# Editing a minibinder against a DUF2190 family protein

The starting design is a 70-residue minibinder that lays two helices against a DUF2190 family protein from an uncultured Desulfovibrio species.

Starting design: SERQKRLVNKFRMNFERLLKMINTYKANVASGKASPKRLRKMLRAIRKQLRKVLRILRMMIRAGVFNSSQ

Target: MQNFVREGRCIDYTPTADVLGGDIVVFPGMIAIASTDIPAGETGACEVNGVYELPKAAEAIAQGTRVYISETVDNNVTTHTATATAGPIYAGIAWETAAQDDAVVEVKINFGAPVAAKAGA

The predicted pose of the binder on its target:
């Protein structure tokens, strides 16, 4: 394929605040998972495919459910929490059922599509 | 510095999350309703969260949080 560039498994990211490996990074149209700790102002790789454990809200999330990211800012630190409640940040699909008091949910990130309001449906 | 303050706040928030996970585990043990498999899954999640808290601590040390003037 003459227009192939690369597989696109990772994307480079230069954060304005320190990022830990495993943290959710929000792009305008997707999320990513930091592959390593990335100090502010440095460039590091973030994963855009795969199944990752994401911190979740206190709710049960059934396998196959669409998962979104809730943002909470506290003392200038942003926290990202996976939830089944639809919102502007789509994470992907729950890959395994998570109980209400489970700390994490396994999500195949950027997989599937968010529910959109479909005009005339 | 602002970086140091953000790291301290990140540490506190993640440590509080770790404590909540531990309390949830203890409650599930006390209820007697959680299976051994589920309890092991909770412990694995706690271990991963502890590792994250320790990585933040390392970042704080490298950033000079503990050796800078008060």
């Amino acid at each position: 394929m003459q227009n192939f560039v690369r597989e696109g498994r990772c994307i480079d990211y230069t954060p304005t605040a320190d990022v830990l490996g495993g943290d959710i990074v929000v792009f305008p149209g997707m999320i990513a998972i930091a592959s390593t700790d990335i100090p502010a102002g440095e460039t590091g790789a973030c994963e855009v495919n795969g199944v990752y454990e994401l911190p979740k809200a206190a709710e049960a999330i059934a396998q196959g459910t669409r998962v979104y990211i809730s943002e909470t800012v506290d003392n200038n630190v942003t926290t990202h929490t996976a939830t089944a409640t639809a919102g502007p940040i789509y994470a992907g699909i729950a890959w395994e059922t998570a109980a209400q008091d489970d700390a994490v949910v396994e999500v195949k990130i950027n997989f599937g599509a968010p529910v959109a309001a479909k005009a005339g449906a | 510095s602002e970086r140091q303050k953000r790291l301290v706040n990140k540490f506190r928030m993640n440590f509080e999350r770790l404590l909540k996970m531990i309390n949830t585990y203890k409650a599930n043990v006390a209820s007697g309703k959680a299976s051994p498999k589920r309890l092991r899954k909770m412990l694995r999640a706690i271990r991963k969260q502890l590792r994250k808290v320790l990585r933040i601590l390392r970042m704080m040390i490298r950033a000079g949080v503990f050796n800078s003037s008060q």

Helix 1 runs from target Asp18, past Asp74 and Val77, to the loop around Asp101. Helix 2 covers target Leu20 and forms salt bridges with acidic target residues, including Asp23, Asp37 and Glu53.

All structures and outcomes here are computed predictions, not laboratory measurements. Each round edits the parent, meaning the best binder so far.

## Round 1

What does Lys52Tyr do in helix 2?

Prediction: It ranks higher and becomes the parent. Tyrosine still rests against target Leu20 and replaces the salt bridge to Asp23 with packing and a hydrogen bond. A ring tipped with a hydroxyl plausibly suits this junction of nonpolar and acidic surface.

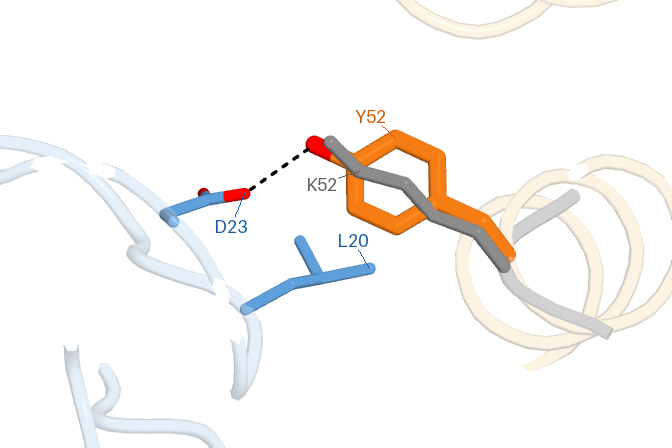
Lys52Tyr beside target Leu20 and Asp23, with the old side chain gray, the new one orange and target residues blue. Each close-up shows one of several predicted models, with close polar atoms joined by dashes; only those that persist from model to model count as bonds in the text.

## Round 2

How does Arg6Tyr fare in helix 1?

Prediction: The rank is about the same, so the parent stays. Arginine only grazes target Ala17, Asn76 and Val77, whereas tyrosine lies against them and hydrogen-bonds to the Asp18 backbone. Binder Glu2 loses its hydrogen bond to target Asn76, perhaps offsetting the gain.

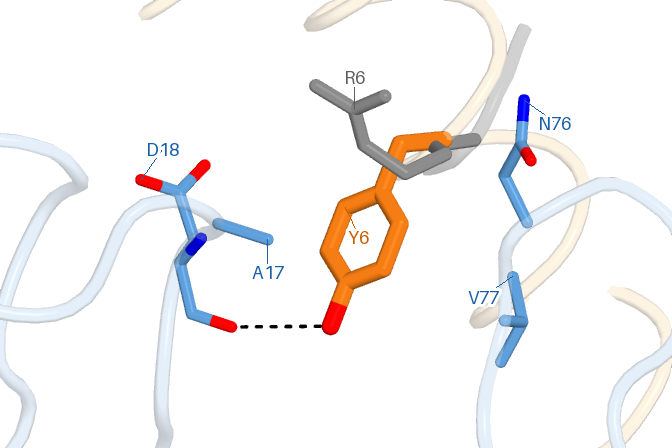
Arg6Tyr with target Ala17, Asp18, Asn76 and Val77.

## Round 3

What follows from Arg12Gln+Lys41Gln, one edit in each helix?

Prediction: Predicted affinity is lower. The glutamines give up a faint contact with target Asn75 at position 12 and a salt bridge to target Glu96 at position 41. Removing positive charge near an acidic surface may be the cost, though neither edit is isolated.

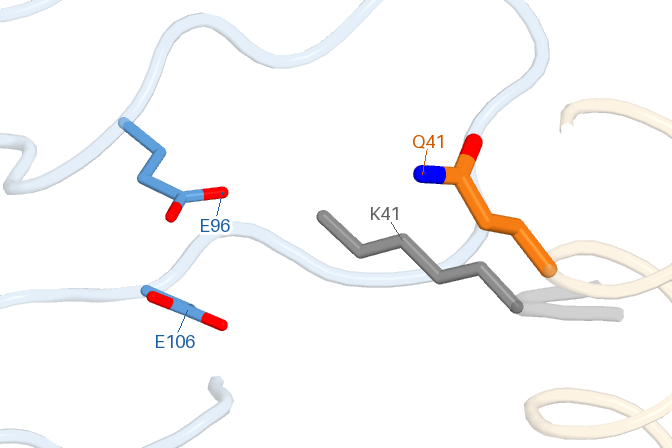
Lys41Gln with target Glu96 and Glu106.

## Round 4

How does Glu2Gln+Arg6Pro affect the complex?

Prediction: The pair is predicted to destabilize it. Position 2 loses its hydrogen bond to target Asn76, which the proline now contacts. Proline lacks a backbone amide hydrogen and may disturb helix 1, but either edit could be responsible.

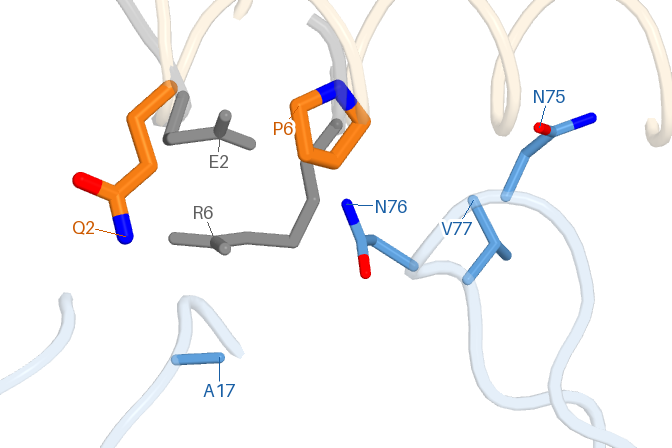
Glu2Gln+Arg6Pro near target Ala17, Asn75, Asn76 and Val77.

## Round 5

What does Lys10Phe do in helix 1?

Prediction: It is predicted to diminish binding. Both side chains lie against target Leu20 and Val77, so the contacts offer no clear explanation. A rigid aromatic ring may fit this space poorly.

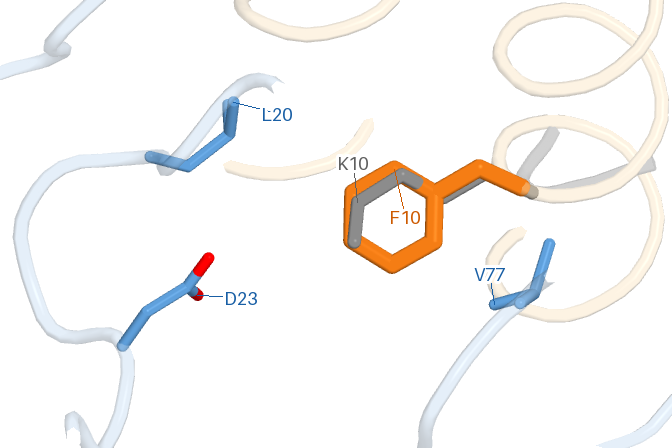
Lys10Phe with target Leu20, Asp23 and Val77.

## Round 6

Where does Lys10Arg+Met59His rank?

Prediction: About level with the parent. Arginine adds a salt bridge to target Asp23 and a hydrogen bond to the Asp18 backbone. Histidine stays on target Leu20 and trades contact with Asp18 for a hydrogen bond to Asp37. The extra polar contacts bring no net gain.

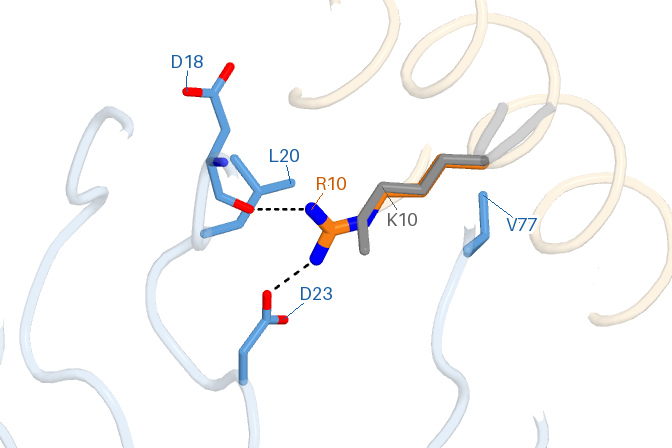
Lys10Arg with target Asp18, Leu20, Asp23 and Val77.

## Round 7

What happens with Arg6Tyr+Met13Ile?

Prediction: The pair is predicted to boost binding, and both edits are carried forward. Tyrosine repeats its round 2 contacts. Isoleucine reaches target Asp74 as well as Val77, where methionine meets only Val77, and binder Arg12 gains a salt bridge to target Asp74. Since Arg6Tyr alone is neutral, Met13Ile appears to make the difference, by itself or in cooperation with the tyrosine.

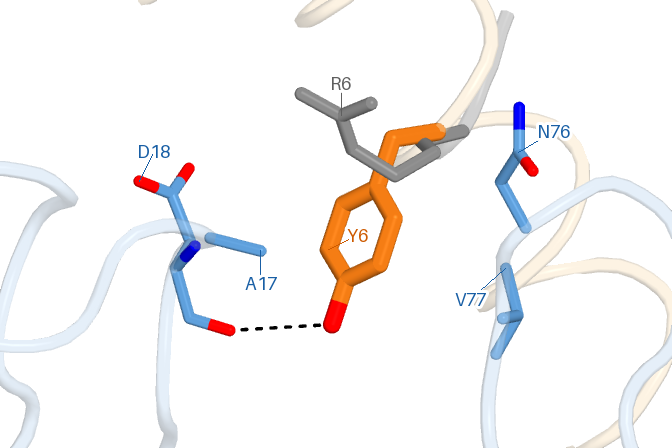
Arg6Tyr beside target Ala17, Asp18, Asn76 and Val77.

## Round 8

How does Arg3Asn+Arg58Met compare with the parent?

Prediction: The predicted effect is neutral. Position 3 exchanges its salt bridge to target Asp18 for a hydrogen bond, which seems an adequate substitute. Neither side chain at position 58 makes lasting contact with the target.

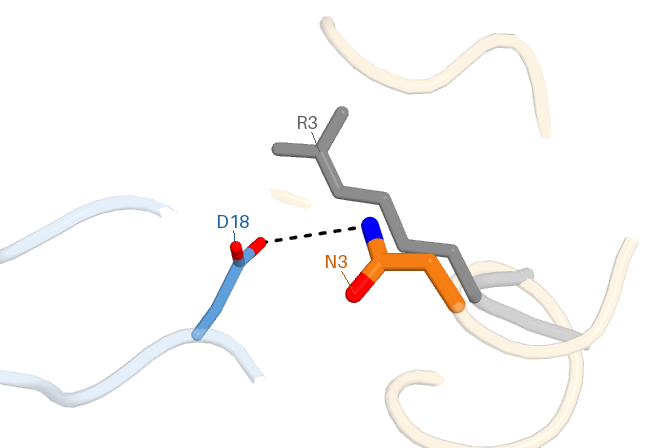
Arg3Asn with target Asp18.

## Round 9

What comes of Ile13Leu+Arg55Ser?

Prediction: The rank hardly moves. Leucine preserves the packing against target Asp74 and Val77. Serine keeps contact with target Leu20 but loses the salt bridge to Asp37 and the hydrogen bond to the Gly21 backbone, suggesting that these are dispensable.

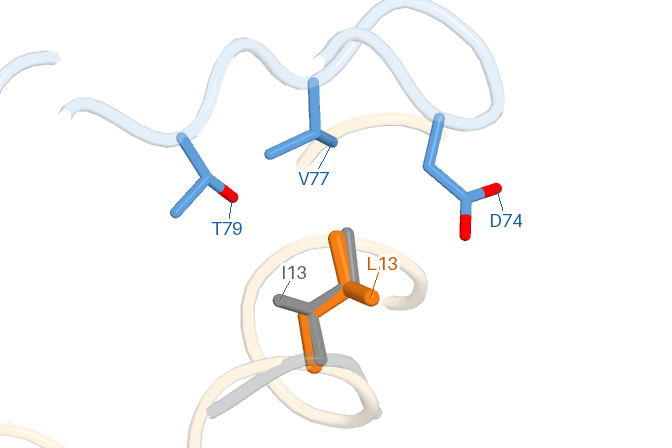
Ile13Leu with target Asp74, Val77 and Thr79.

## Round 10

What does Arg55Lys do in helix 2?

Prediction: Predicted affinity is about the same. Lysine retains the contact with target Leu20 and the salt bridge to Asp37. Hydrogen bonds to the target backbone, from binder positions 55 and 6, disappear without evident cost.

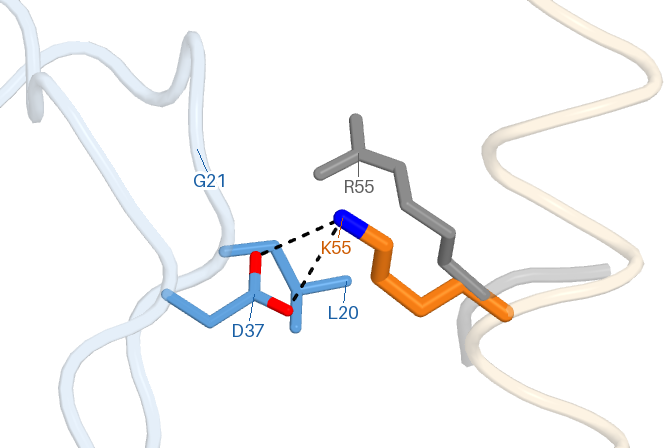
Arg55Lys with target Leu20, Gly21 and Asp37.

## Round 11

How does Arg3Tyr+Lys10Arg fare?

Prediction: It roughly ties with the parent. Tyrosine replaces the salt bridge to target Asp18 with packing and a hydrogen bond. Binder Arg10 gains a hydrogen bond to that aspartate's backbone while binder Tyr6 loses its own, possibly an even trade.

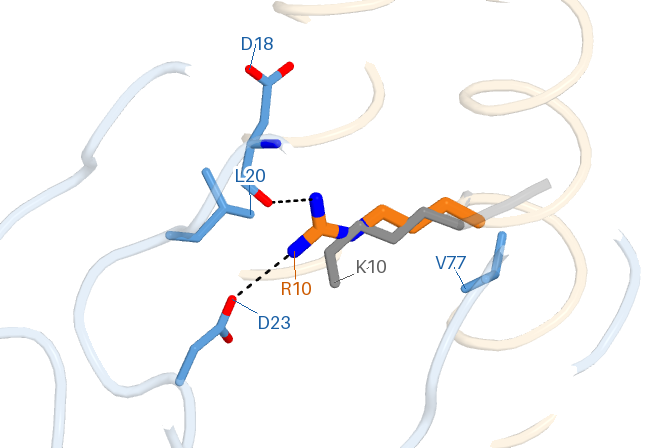
Lys10Arg beside target Asp18, Leu20, Asp23 and Val77.

## Round 12

What follows from Thr24Ile+Met59Ile, one edit in each helix?

Prediction: The pair is predicted to stabilize the complex and gives the new parent. Binder Ile24 sits against target Asp101, as threonine does, while Ile59 keeps target Leu20 and leaves Asp18. No new contact explains the gain. Isoleucine favors helices more than threonine and is less flexible than methionine, so either edit could contribute.

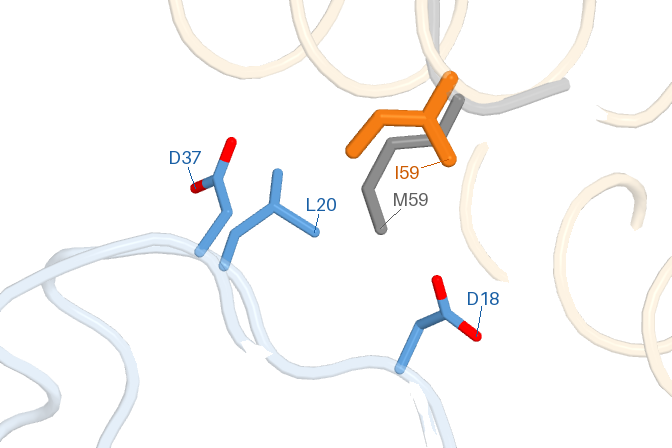
Met59Ile with target Asp18, Leu20 and Asp37.

## Round 13

What does Arg3Gly do near the start of helix 1?

Prediction: The rank is essentially unchanged. Glycine has no side chain to maintain the salt bridge to target Asp18, so that pairing probably contributes little, in line with rounds 8 and 11.

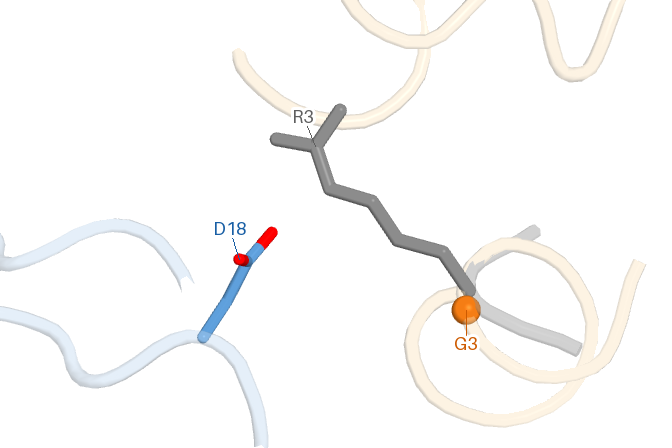
Arg3Gly with target Asp18.

## Round 14

Where does Asn28His+Met42Asn rank?

Prediction: Alongside the parent. Histidine only brushes target Asp101, losing asparagine's hydrogen bond, and position 42 shifts a marginal contact from target Asp101 to Asp102. Neither original contact appears essential.

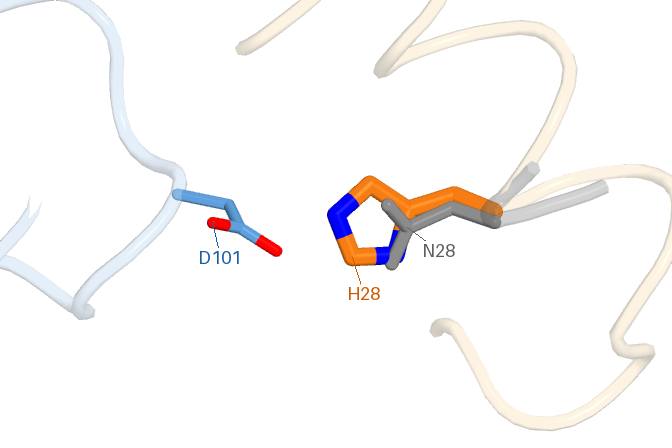
Asn28His with target Asp101.

## Round 15

What happens with Asn9Gly+Arg55Phe?

Prediction: The design ranks far lower. Glycine loses the packing against target Asn75, and nearby binder Tyr6 and Leu7 also shed contacts. Phenylalanine lies against target Leu20 and Asp37 without arginine's polar bonds, although round 9 tolerates their loss. Glycine may loosen helix 1, or the ring may sit badly beside the aspartate; this round cannot separate the two.

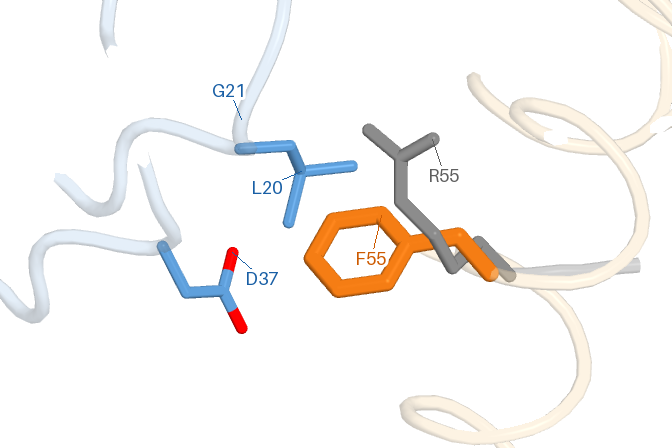
Arg55Phe with target Leu20, Gly21 and Asp37.

## Round 16

What is the effect of Leu7Lys+Lys10Glu in helix 1?

Prediction: The predicted effect is negative. Position 7 gains a salt bridge to target Asp18, but position 10 replaces its bridge to target Asp23 with a nearby like charge. Binder Tyr6 also loses its hold on target Asp18. Repulsion is a plausible cause, though Leu7Lys may share the blame.

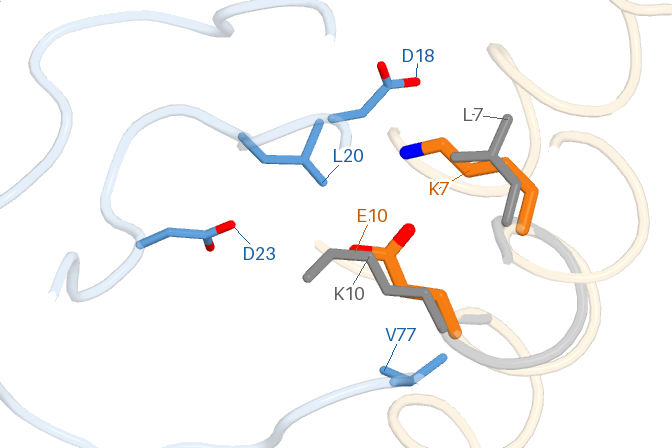
Leu7Lys+Lys10Glu with target Asp18, Leu20, Asp23 and Val77.

## Round 17

How does Arg55Asn compare with the parent?

Prediction: Predicted affinity holds steady. Asparagine still meets target Leu20, lets go of Gly21 and hydrogen-bonds to Asp37 in place of the salt bridge. Position 55 apparently needs no positive charge.

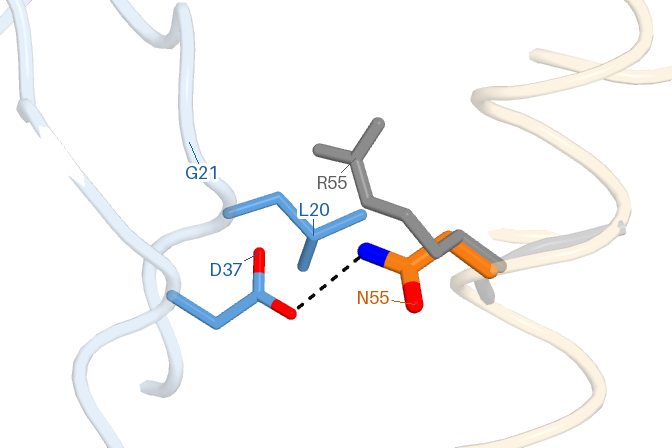
Arg55Asn with target Leu20, Gly21 and Asp37.

## Round 18

What comes of Lys10Leu?

Prediction: It ranks about the same. Leucine keeps contact with target Val77 and gives up the salt bridge to Asp23. This suggests that the setbacks in rounds 5 and 16 involve more than the loss of lysine's charge.

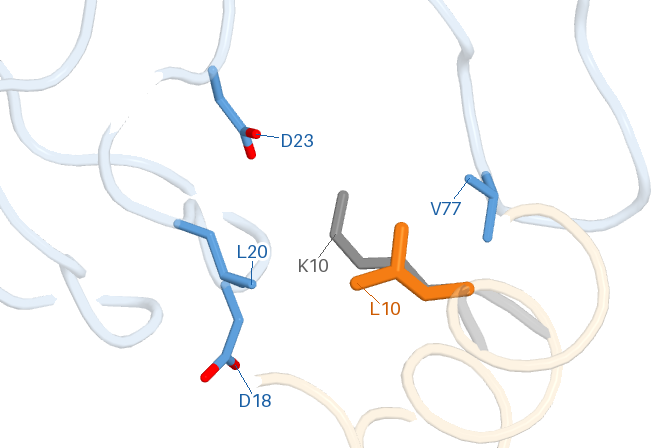
Lys10Leu with target Asp18, Leu20, Asp23 and Val77.

## Round 19

What does Glu2Asp do?

Prediction: The predicted effect is negligible. Glutamate only skims target Asn76, so the shorter aspartate probably has little to lose by falling out of contact.

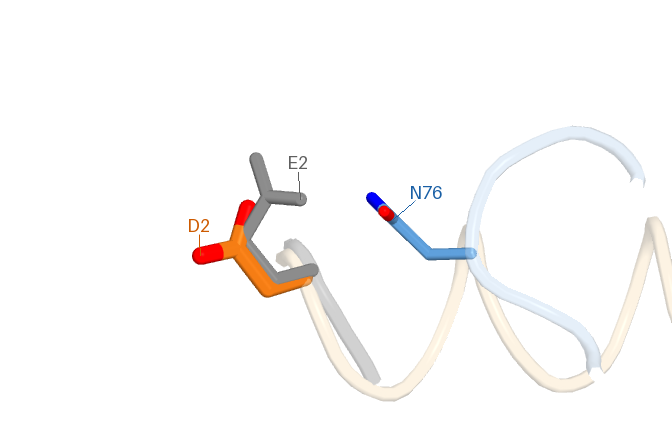
Glu2Asp with target Asn76.

## The final design and what the target wants

The best design comes from round 12 and carries Arg6Tyr+Met13Ile+Thr24Ile+Lys52Tyr+Met59Ile. It ranks far higher than the start, and its interface is predicted with confidence.

Final design: SERQKYLVNKFRINFERLLKMINIYKANVASGKASPKRLRKMLRAIRKQLRYVLRILRIMIRAGVFNSSQ

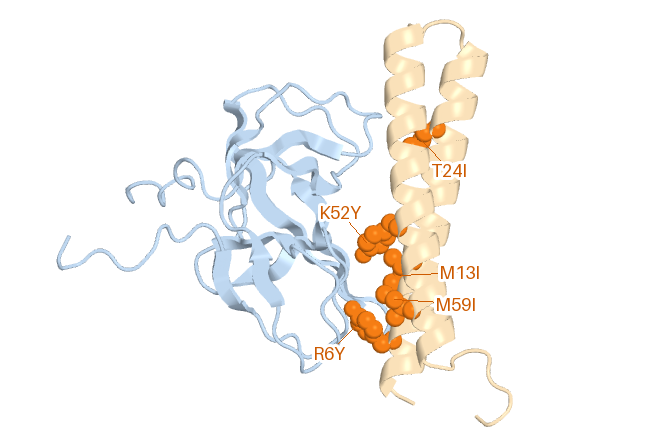
The final complex, with the target pale blue, the binder pale orange and side chains that differ from the start as orange spheres.

The predictions favor packing around target Leu20 and Val77. On helix 2, that means tyrosine at position 52, covering target Leu20 while hydrogen-bonding to Asp23. On helix 1, it means a branched aliphatic side chain at position 13 against target Asp74 and Val77, accompanied here by binder Tyr6. Isoleucines at positions 24 and 59, against target Asp101 and Leu20, are favored as a pair.

Although the target site is acidic, the predictions value positive charge unevenly. They favor keeping binder Arg12 and Lys41, tested only together, while positions 3, 10 and 55 each accept an uncharged residue. They disfavor phenylalanine at position 10 and the pairs Glu2Gln+Arg6Pro, Leu7Lys+Lys10Glu and especially Asn9Gly+Arg55Phe. By inference, the things to avoid are helix breakers at binder positions 6 and 9, an acid facing target Asp23, and an aromatic ring at position 10 or possibly 55.